# An antibody Fv against a four-helix bundle protein

The binder covers a mostly helical surface of a four-helix bundle protein from a Gemmatimonadaceae bacterium. Two helical stretches, far apart in sequence, supply most of this site, where aliphatic side chains lie among acidic and basic ones.

Target sequence: MQDHTKLLVWRKARALTVSVKEIARTFPPTLAPGLRAQLMRSTMSISATIAEGAGRATRVDFARFVTMAASSATETEHHLTVAGDLGLVEIGIVSRLVDRVVEVRRMLYGLHRALIAADEEEPREPTKSKPPNPAEPERRSDAL

Starting Fv: VH: EVQLQQSGPELVKPGASVKISCKASGYIFTLLGMNWMKQSPEKSLEWIGEIDPLDGETTDNQKFKAKATLTVDKSSSTAYMQLKSLTSEDSAVYYCARGLMDYWGQGTSVTVSS VL: DIVLTQSPASLAVSLGQRATISCRASESVKGRVLEYVQWYQQKPGQPPKVLIYAATRLASGVPARFSGSGSGTDFSLNIHPVEEDDIAMYFCQQNFNGRGTFGGGTKLEIK

A model of the two together, with the target as the first chain:
């Protein structure tokens, strides 16, 4: 169980929620009302899911919540893109917010890898049969 | 209406420092980065750097990294650029511009003379 | 950093004719959905004014005689018909990776 308030990714996701709320308030109430709600829901879910995962008892459980938070970030990117396509958000603001969402998602992928690697590489005592390195492929660019 | 209001002209001696302000209004200050540019007479524009007002992180042009320091004050919606160790090569008009540079400040003339 | 090469450096055009200004990027500036290339007009003593953003989108209040085109690495600004008010410097700019860079500028004059 970890204190989520010490996680940089949680702090950035929280700040992202504030920024998205400020722009979602500017949506005309009669134009794309479902998009406004979906955007806010997916954005808030990023930080909320990180916080829930940090409270879990195991790193594997936490990693599962980190994956779910990354999915919410992907949905948020989609909604921001659509908001820009519909002219609801200035293109410069869309660009900036998407960059922030992508950064958060990359950090979540990094956190996921760290949680999985720590769970695999933490023998408290000498164990027989530790391959020097399980094949951790260097597949980084394809994940984005 | 989006406005970026820069501080007034500066006439300074070599070796001094100046701090230029850029006060933003008409939009939510933390939603867009603030860029700074240098324009010497009859020269193209040079990008100095960008500051993210949300967290104060900067992206700097290496040419200006030792010369310019970018900061923000979120409570006043104001970005700042400090230029230090001024020489005649630093005499120029300096601009702030938000985001993808769709709105620019009016420019701040800095003249360095002995 | 992405280098933008503008041409020509100077252009003289008769009133009513077409002016075309070229901007070439040293590497692609194509984002996920949009090209992050802007065009600016700058008159003496004034800050630059955006004409075109995202390569092709006309900025608010800019006359339709201005248009932008191109993708990837090659971009153009068109002015047709050229009017006397168009005498200015024109700059292309990219902000693809958050490290904005500018073309060298093109001075437009009337013949």
């Amino acid at each position: 169980m970890q204190d989520h308030t010490k996680l940089l990714v949680w702090r950035k996701a929280r700040a992202l929620t504030v920024s998205v709320k400020e722009i979602a308030r500017t949506f005309p109430p009669t134009l794309a009302p479902g998009l406004r709600a979906q955007l806010m829901r997916s954005t808030m879910s990023i930080s909320a899911t990180i916080a829930e995962g940090a409270g879990r008892a195991t790193r594997v459980d936490f990693a599962r919540f980190v994956t779910m938070a990354a999915s919410s970030a992907t949905e948020t990117e989609h909604h921001l893109t659509v908001a820009g396509d519909l002219g609801l958000v200035e293109i410069g603001i869309v660009s900036r917010l998407v960059d922030r969402v992508v950064e958060v998602r990359r950090m979540l992928y990094g956190l996921h890898r760290a949680l999985i690697a720590a769970d695999e590489e933490e023998p408290r005592e000498p164990t027989k049969s530790k391959p020097p390195n399980p094949a951790e492929p260097e597949r980084r660019s394809d994940a984005l | 209406e989006v406005q970026l209001q820069q501080s007034g002209p500066e006439l300074v001696k070599p070796g001094a420092s100046v701090k230029i302000s850029c006060k933003a209004s008409g939009y939510i200050f933390t939603l867009l980065g603030m860029n700074w540019m240098k324009q010497s007479p009859e020269k193209s524009l040079e990008w100095i750097g960008e500051i993210d007002p949300l967290d104060g992180e900067t992206t700097d042009n290496q040419k200006f990294k030792a010369k310019a320091t970018l900061t923000v004050d979120k409570s006043s919606s104001t970005a700042y650029m400090q230029l230090k160790s001024l020489t005649s090569e630093d005499s120029a008009v300096y601009y702030c511009a938000r985001g993808l540079m769709d709105y620019w400040g009016q420019g701040t003339s800095v003249t360095v003379s002995s | 950093d992405i280098v933008l090469t503008q041409s020509p450096a100077s252009l003289a055009v008769s009133l009513g004719q077409r002016a075309t200004i070229s901007c070439r990027a040293s590497e692609s500036v194509k984002g996920r959905v949009l090209e992050y290339v802007q065009w600016y007009q700058q008159k003496p003593g004034q800050p630059p004014k955006v004409l075109i953003y995202a390569a092709t989108r006309l900025a608010s209040g800019v006359p339709a005689r201005f248009s932008g085109s191109g993708s990837g690495t090659d971009f153009s600004l068109n002015i047709h018909p050229v009017e006397e008010d168009d005498i200015a410097m024109y700059f292309c700019q990219q902000n693809f990776n958050g490290r904005g860079t500018f073309g060298g500028g093109t001075k437009l004059e009337i013949k």

All structures and mutational effects described here are computational predictions, not measurements. Binder residues carry the prefix H: or L: for the heavy or light chain, and target residues carry none. Numbering is sequential along each chain and follows no antibody scheme. Each round mutates the current lead, the best design so far, and is compared with it.

## The heavy-chain contact surface

Round 1 combines H:L31Y in CDR-H1 with L:Y36W in CDR-L1. In the starting design, H:Leu31 rests against target Ser19 and L:Tyr36 grazes Ser95. The variant ranks lower. It has no reliable docked structure; either larger ring may be hard to accommodate, but their effects cannot be separated.

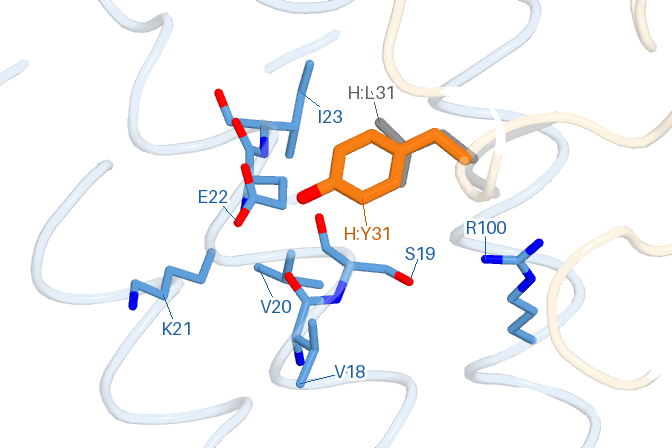
H:L31Y laid onto the earlier pose near target Ser19, Glu22 and Ile23, with the old side chain gray, the new one orange and target residues blue. Here and below, any dashes link polar atoms that lie close in one sampled model; the text follows the consensus of the predictions, so the two can differ.

Round 2 makes H:T30A, trimming a CDR-H1 threonine in marginal contact with Arg100. Predicted binding is weaker, and the placement of the Fv becomes uncertain. So light a contact does not readily explain the loss, although the threonine may help shape its loop.

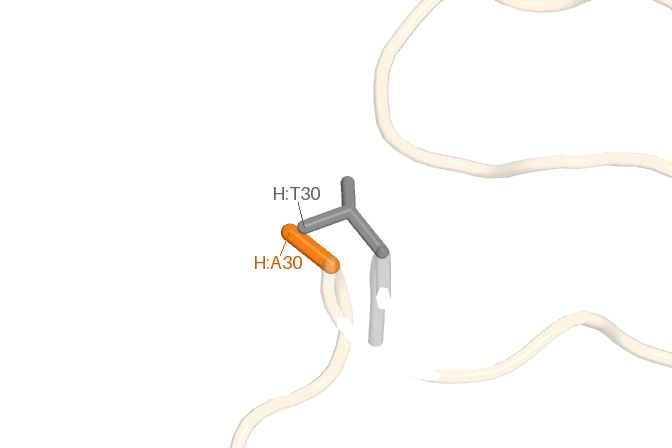
H:T30A, with no target residue near enough to be drawn.

In round 3, H:L54E puts an acid in place of a CDR-H2 leucine that brushes Ala15, Ser19 and Arg100. The predicted effect is negative. No dependable pose emerges, and any attraction to Arg100 may be outweighed by the cost of drawing a carboxylate out of water.

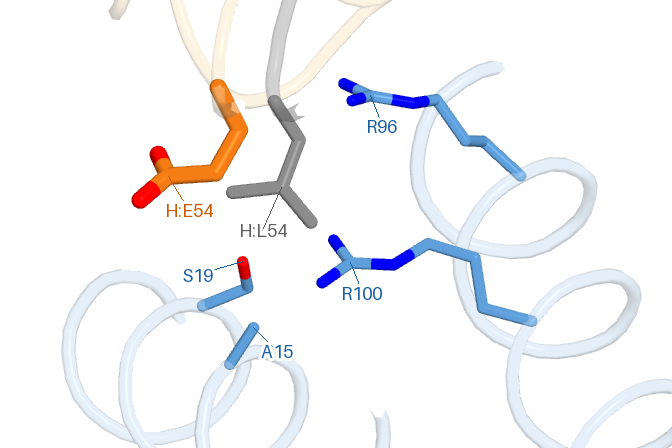
H:L54E beside target Ala15, Ser19, Arg96 and Arg100.

Round 4 tests H:R98Q in CDR-H3, where the arginine forms a salt bridge with Glu90 in a target loop. This variant is inferior by the score and cannot be placed with confidence. Glutamine can donate hydrogen bonds but has no charge, which suggests that the ion pair matters.

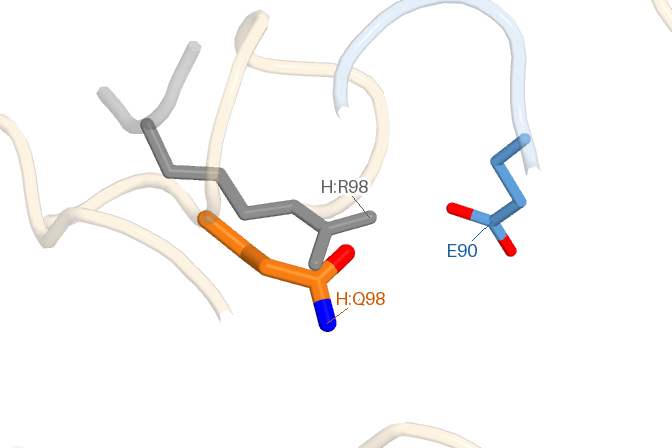
H:R98Q and target Glu90.

Round 5 replaces the same partner of Glu90 with a hydrophobic residue, through H:R98L. The result is a poorer predicted binder, with unresolved contacts. Neither a polar nor an aliphatic neutral side chain substitutes for arginine, perhaps because its charge also offsets the repulsion between Glu90 and nearby H:Asp102.

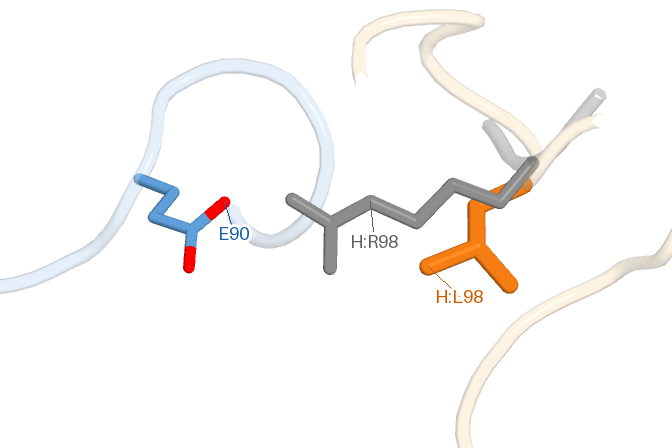
H:R98L superposed on the earlier pose, with target Glu90.

Round 6 introduces H:D52Y at a CDR-H2 aspartate that pairs with both Arg96 and Arg100. The design ranks lower and lacks a well-defined binding mode. Tyrosine probably costs those salt bridges while adding bulk where a short acid fits.

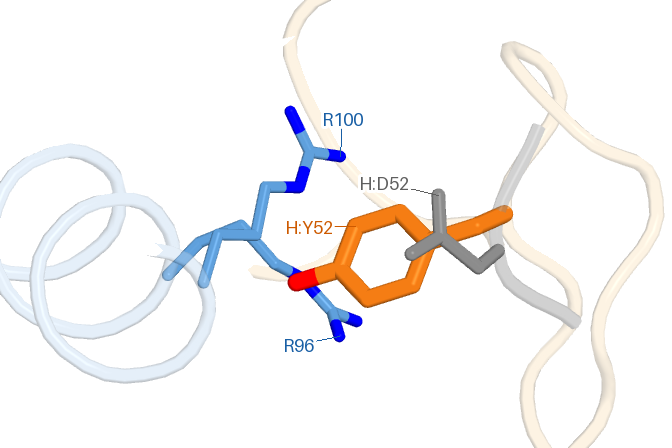
H:D52Y laid onto the earlier pose beside target Arg96 and Arg100.

Round 7 couples H:L32W with H:L100A. H:Leu32 lies against Gly92 and Ile93, and H:Leu100 also covers Gly92. Predicted binding weakens, and no trustworthy pose remains. Glycine lets side chains approach the helix closely, so tryptophan might crowd this spot or alanine might leave it uncovered.

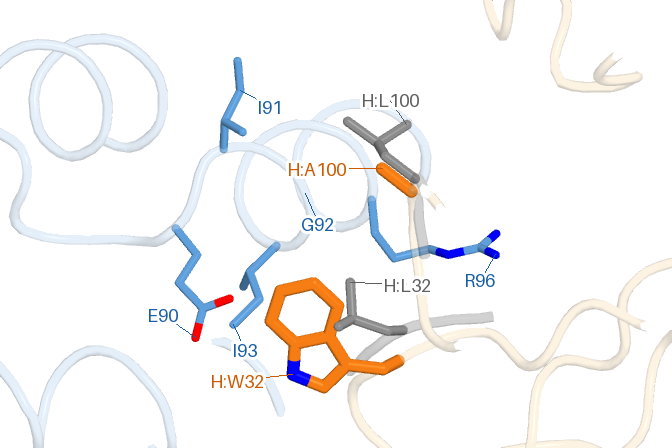
H:L32W and H:L100A on the earlier pose, around target Ile91, Gly92, Ile93 and Arg96.

## The light-chain loops and the surroundings of Ser95 and Arg96

Round 8, still on the starting design, uses L:Y36F to remove the hydroxyl from the tyrosine that grazes Ser95. The variant is inferior by the score. Its contacts cannot be assigned, but the result hints that a polar group is useful here.

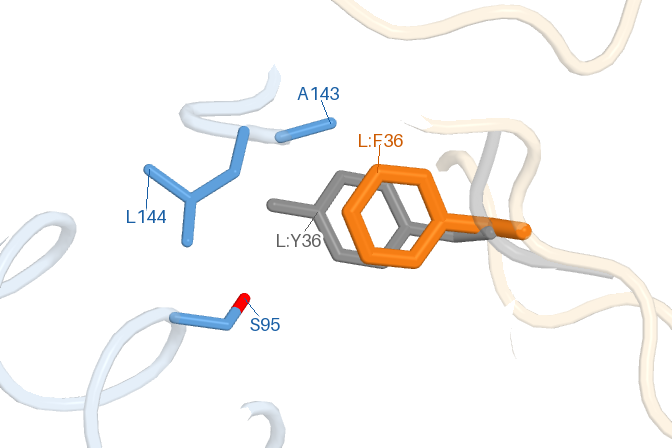
L:Y36F with target Ser95, Ala143 and Leu144.

Round 9 changes the same neighbor of Ser95 by L:Y36E and adds H:M101A, at a CDR-H3 methionine with no persistent target contact. The pair ranks higher and becomes the current lead.

The Fv shifts, and L:Glu36 forms a salt bridge with Arg96, despite lying near acidic Asp99. H:Ala101 has no lasting contact either. H:Leu32 trades Gly92 for Arg96, L:Arg32 gains Val102, and L:Val33 meets Ile91. The bridge from H:Glu50 to Arg96 disappears, as does the contact of L:Tyr53 with Ile91. The new ion pair is a plausible contributor, consistent with a preference for polarity at L:36, but the alanine could also alter how CDR-H3 sits. Neither mutation can be credited alone.

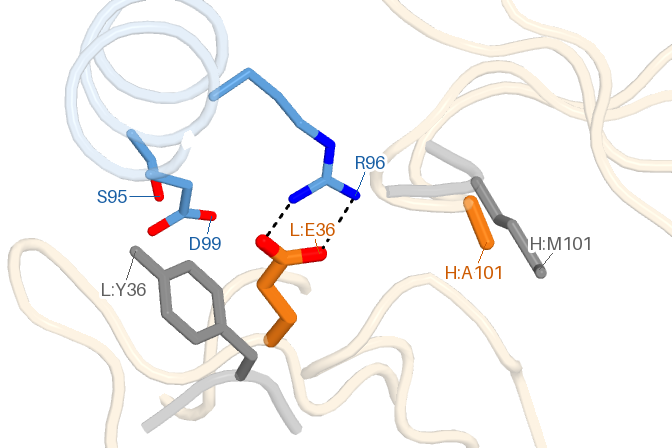
L:Y36E and H:M101A near target Ser95, Arg96 and Asp99, with the old binder laid onto the new pose.

Round 10 applies H:L32M and L:L34V to this lead, in which H:Leu32 contacts Ile93 and Arg96 while L:Leu34 covers Ile91 and Ser95. Predicted binding is far weaker. There is no reliable structure to inspect, but both replacements are hydrophobic, so length or shape probably matters at one or both sites.

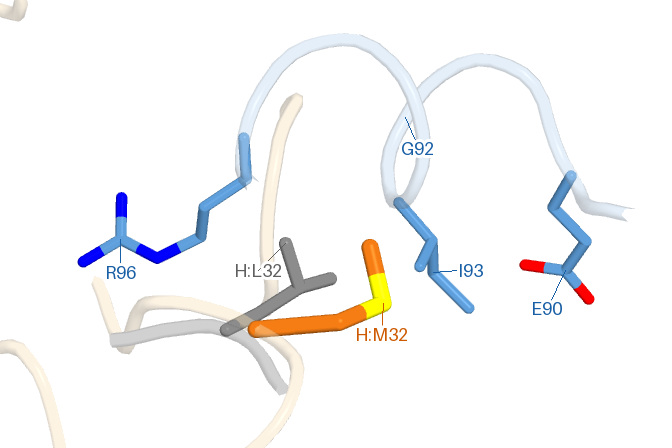
H:L32M among target Glu90, Gly92, Ile93 and Arg96.

In round 11, L:G98R adds a long basic side chain at a CDR-L3 glycine that makes no consistent contact with the target. The predicted effect is positive, and the mutation joins the current lead. The new arginine only brushes Arg96, which has the same charge, so the contacts do not explain the gain. Replacing a flexible glycine may restrain the loop.

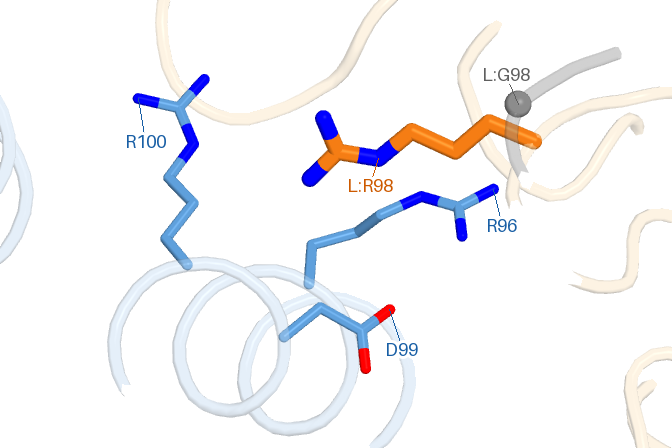
L:G98R near target Arg96, Asp99 and Arg100.

Round 12 makes H:G33A at another glycine without a stable target contact, this time in CDR-H1. The variant ranks below the current lead. Alanine lightly touches Arg96 and the pose moves: Arg96 gains a salt bridge with H:Asp52, but loses its bridge with L:Glu36 and a backbone hydrogen bond with H:Gly99. The added methyl group may intrude on space beside this arginine.

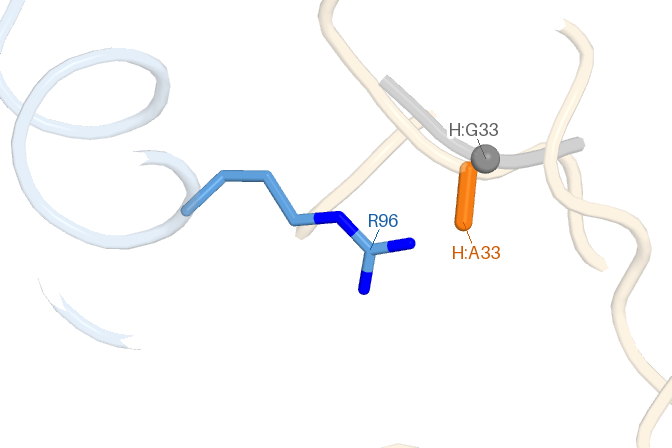
H:G33A next to target Arg96.

## The Ile91 to Ile93 patch and the CDR-H1 edge

Round 13 tests L:L34M, exchanging the leucine over Ile91 and Ser95 for an unbranched side chain. This design is a better predicted binder and takes over as the current lead.

Methionine keeps the Ile91 contact without that to Ser95, and framework L:Tyr53 returns to Ile91. Arg96 pairs with H:Asp52 and loses its interactions with H:Leu32, H:Gly99 and L:Glu36. Much the same exchange occurs in round 12, so it is unlikely to account for either outcome by itself. A long, flexible side chain may allow a better fit around Ile91, which the short valine of round 10 might not offer.

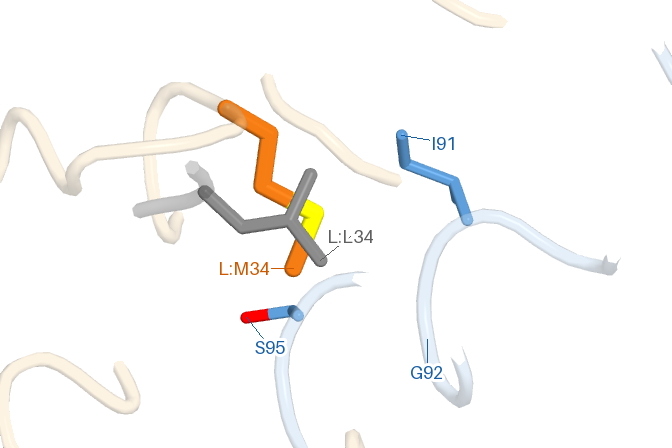
L:L34M against target Ile91, Gly92 and Ser95.

Round 14 introduces H:T30V at the threonine that now makes a backbone hydrogen bond with Arg100. Predicted binding is weaker. Valine holds no steady contact, and the bridge from H:Arg98 to Glu90 is lost, although H:Leu32 regains Arg96. Because valine is close to threonine in size, this result and that for alanine both point to a role for the hydroxyl, possibly in positioning the loop.

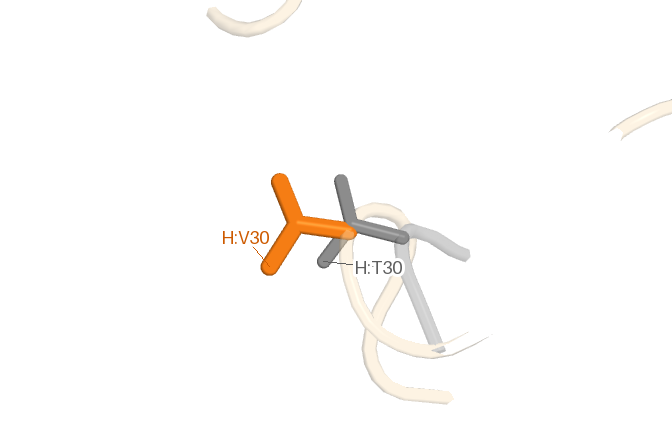
H:T30V, with no target residue within drawing distance.

Round 15 combines H:L31I and L:R32K. H:Leu31 sits against Ser19 and Ile23, while L:Arg32 pairs with Glu77 and lies along Val98 and Val102, near Arg105. The ranking is essentially unchanged, and the current lead is retained. H:Ile31 keeps both contacts and adds Ile93, and H:Leu32 picks up Arg96. Lysine stays by Val102 and Arg105 but loses Glu77 and Val98. Gains and losses may cancel, or both substitutions may matter little.

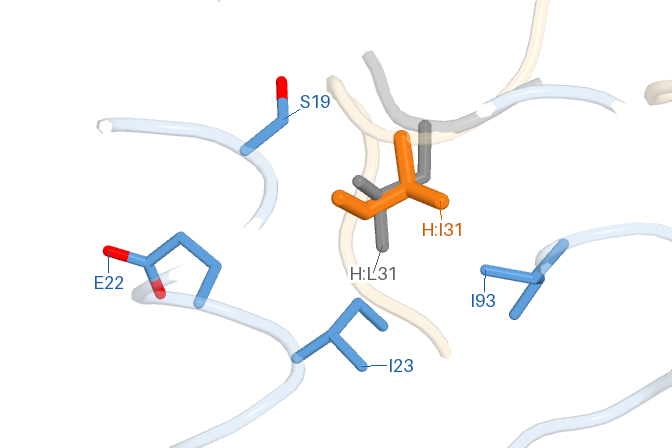
H:L31I with target Ser19, Glu22, Ile23 and Ile93.

In round 16, H:L100E places a charge at a CDR-H3 leucine that now only skims Gly92. The predicted effect is strongly negative. Glutamate makes glancing contact with Gly92 and Ser95 and finds no salt bridge on the target. A partly buried, unpaired carboxylate is a likely cause, suggesting that even a position with little contact can be sensitive to chemistry.

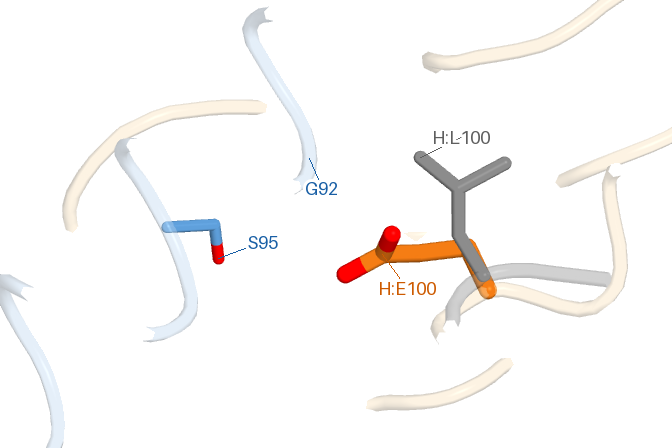
H:L100E beside target Gly92 and Ser95.

Round 17 makes H:L32I, moving the branch point of the side chain that rests on Ile93. The isomer is inferior by the score. It contacts Gly92, Ile93, Arg96 and Arg100 only loosely, and L:Val33 loses Val94. The shape of leucine appears to suit this site, which agrees with the tryptophan and methionine variants, although each of those carries a second mutation.

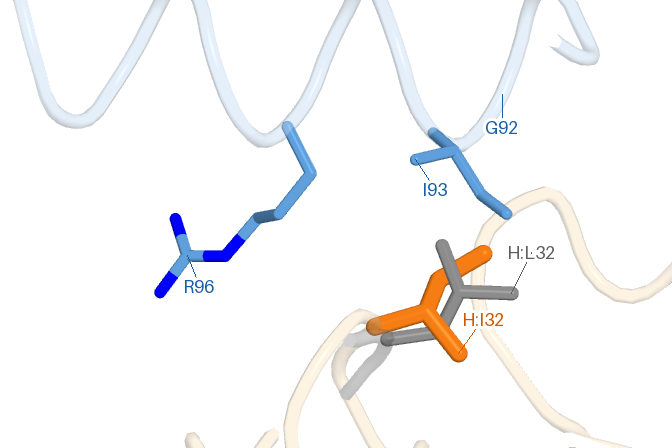
H:L32I near target Gly92, Ile93 and Arg96.

## The interface as a whole

The best design is the lead from round 13, carrying H:M101A, L:L34M, L:Y36E and L:G98R. It ranks far higher than the starting Fv, and its interface is predicted with moderate confidence.

Final sequence: VH: EVQLQQSGPELVKPGASVKISCKASGYIFTLLGMNWMKQSPEKSLEWIGEIDPLDGETTDNQKFKAKATLTVDKSSSTAYMQLKSLTSEDSAVYYCARGLADYWGQGTSVTVSS VL: DIVLTQSPASLAVSLGQRATISCRASESVKGRVMEEVQWYQQKPGQPPKVLIYAATRLASGVPARFSGSGSGTDFSLNIHPVEEDDIAMYFCQQNFNRRGTFGGGTKLEIK

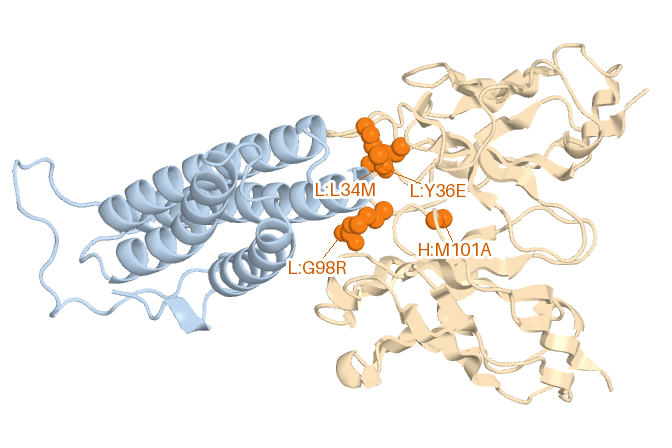
The final complex, with the target pale blue, the binder pale orange and side chains that differ from the start shown as orange spheres.

The predictions favor a closely fitted hydrophobic cover over the target segment from Ile91 to Val94. L:Val33, L:Met34, L:Tyr53 and L:Arg57 gather around Ile91, H:Leu32 meets Ile93, and H:Leu100 lies near Gly92. Among the residues tried, methionine is preferred at L:34 and leucine at H:32 and H:100. H:Ile28 and H:Leu31 extend the aliphatic cover to Ser19, Glu22 and Ile23.

Around this patch, the favored design largely matches the target's charges, with an arginine at H:98 for Glu90 and a short acid at H:52 for Arg96 and Arg100. H:Asp55 and H:Glu57 pair with Lys12, and L:Arg32 with Glu77, though none of these is tested alone. Beside Arg100, threonine is preferred at H:30 and leucine at H:54. Glutamate at L:36, which ends up hydrogen-bonded to Ser95, is supported only together with alanine at H:101. Arginine at L:98 is favored over glycine even though it lies against the like-charged Arg96.

The changes to avoid, by these predictions, are an acid at H:54 or especially H:100, loss of charge at H:52 or H:98, loss of the hydroxyl at H:30, added bulk at H:Gly33, phenylalanine at L:36, and even a conservative reshaping of H:Leu32.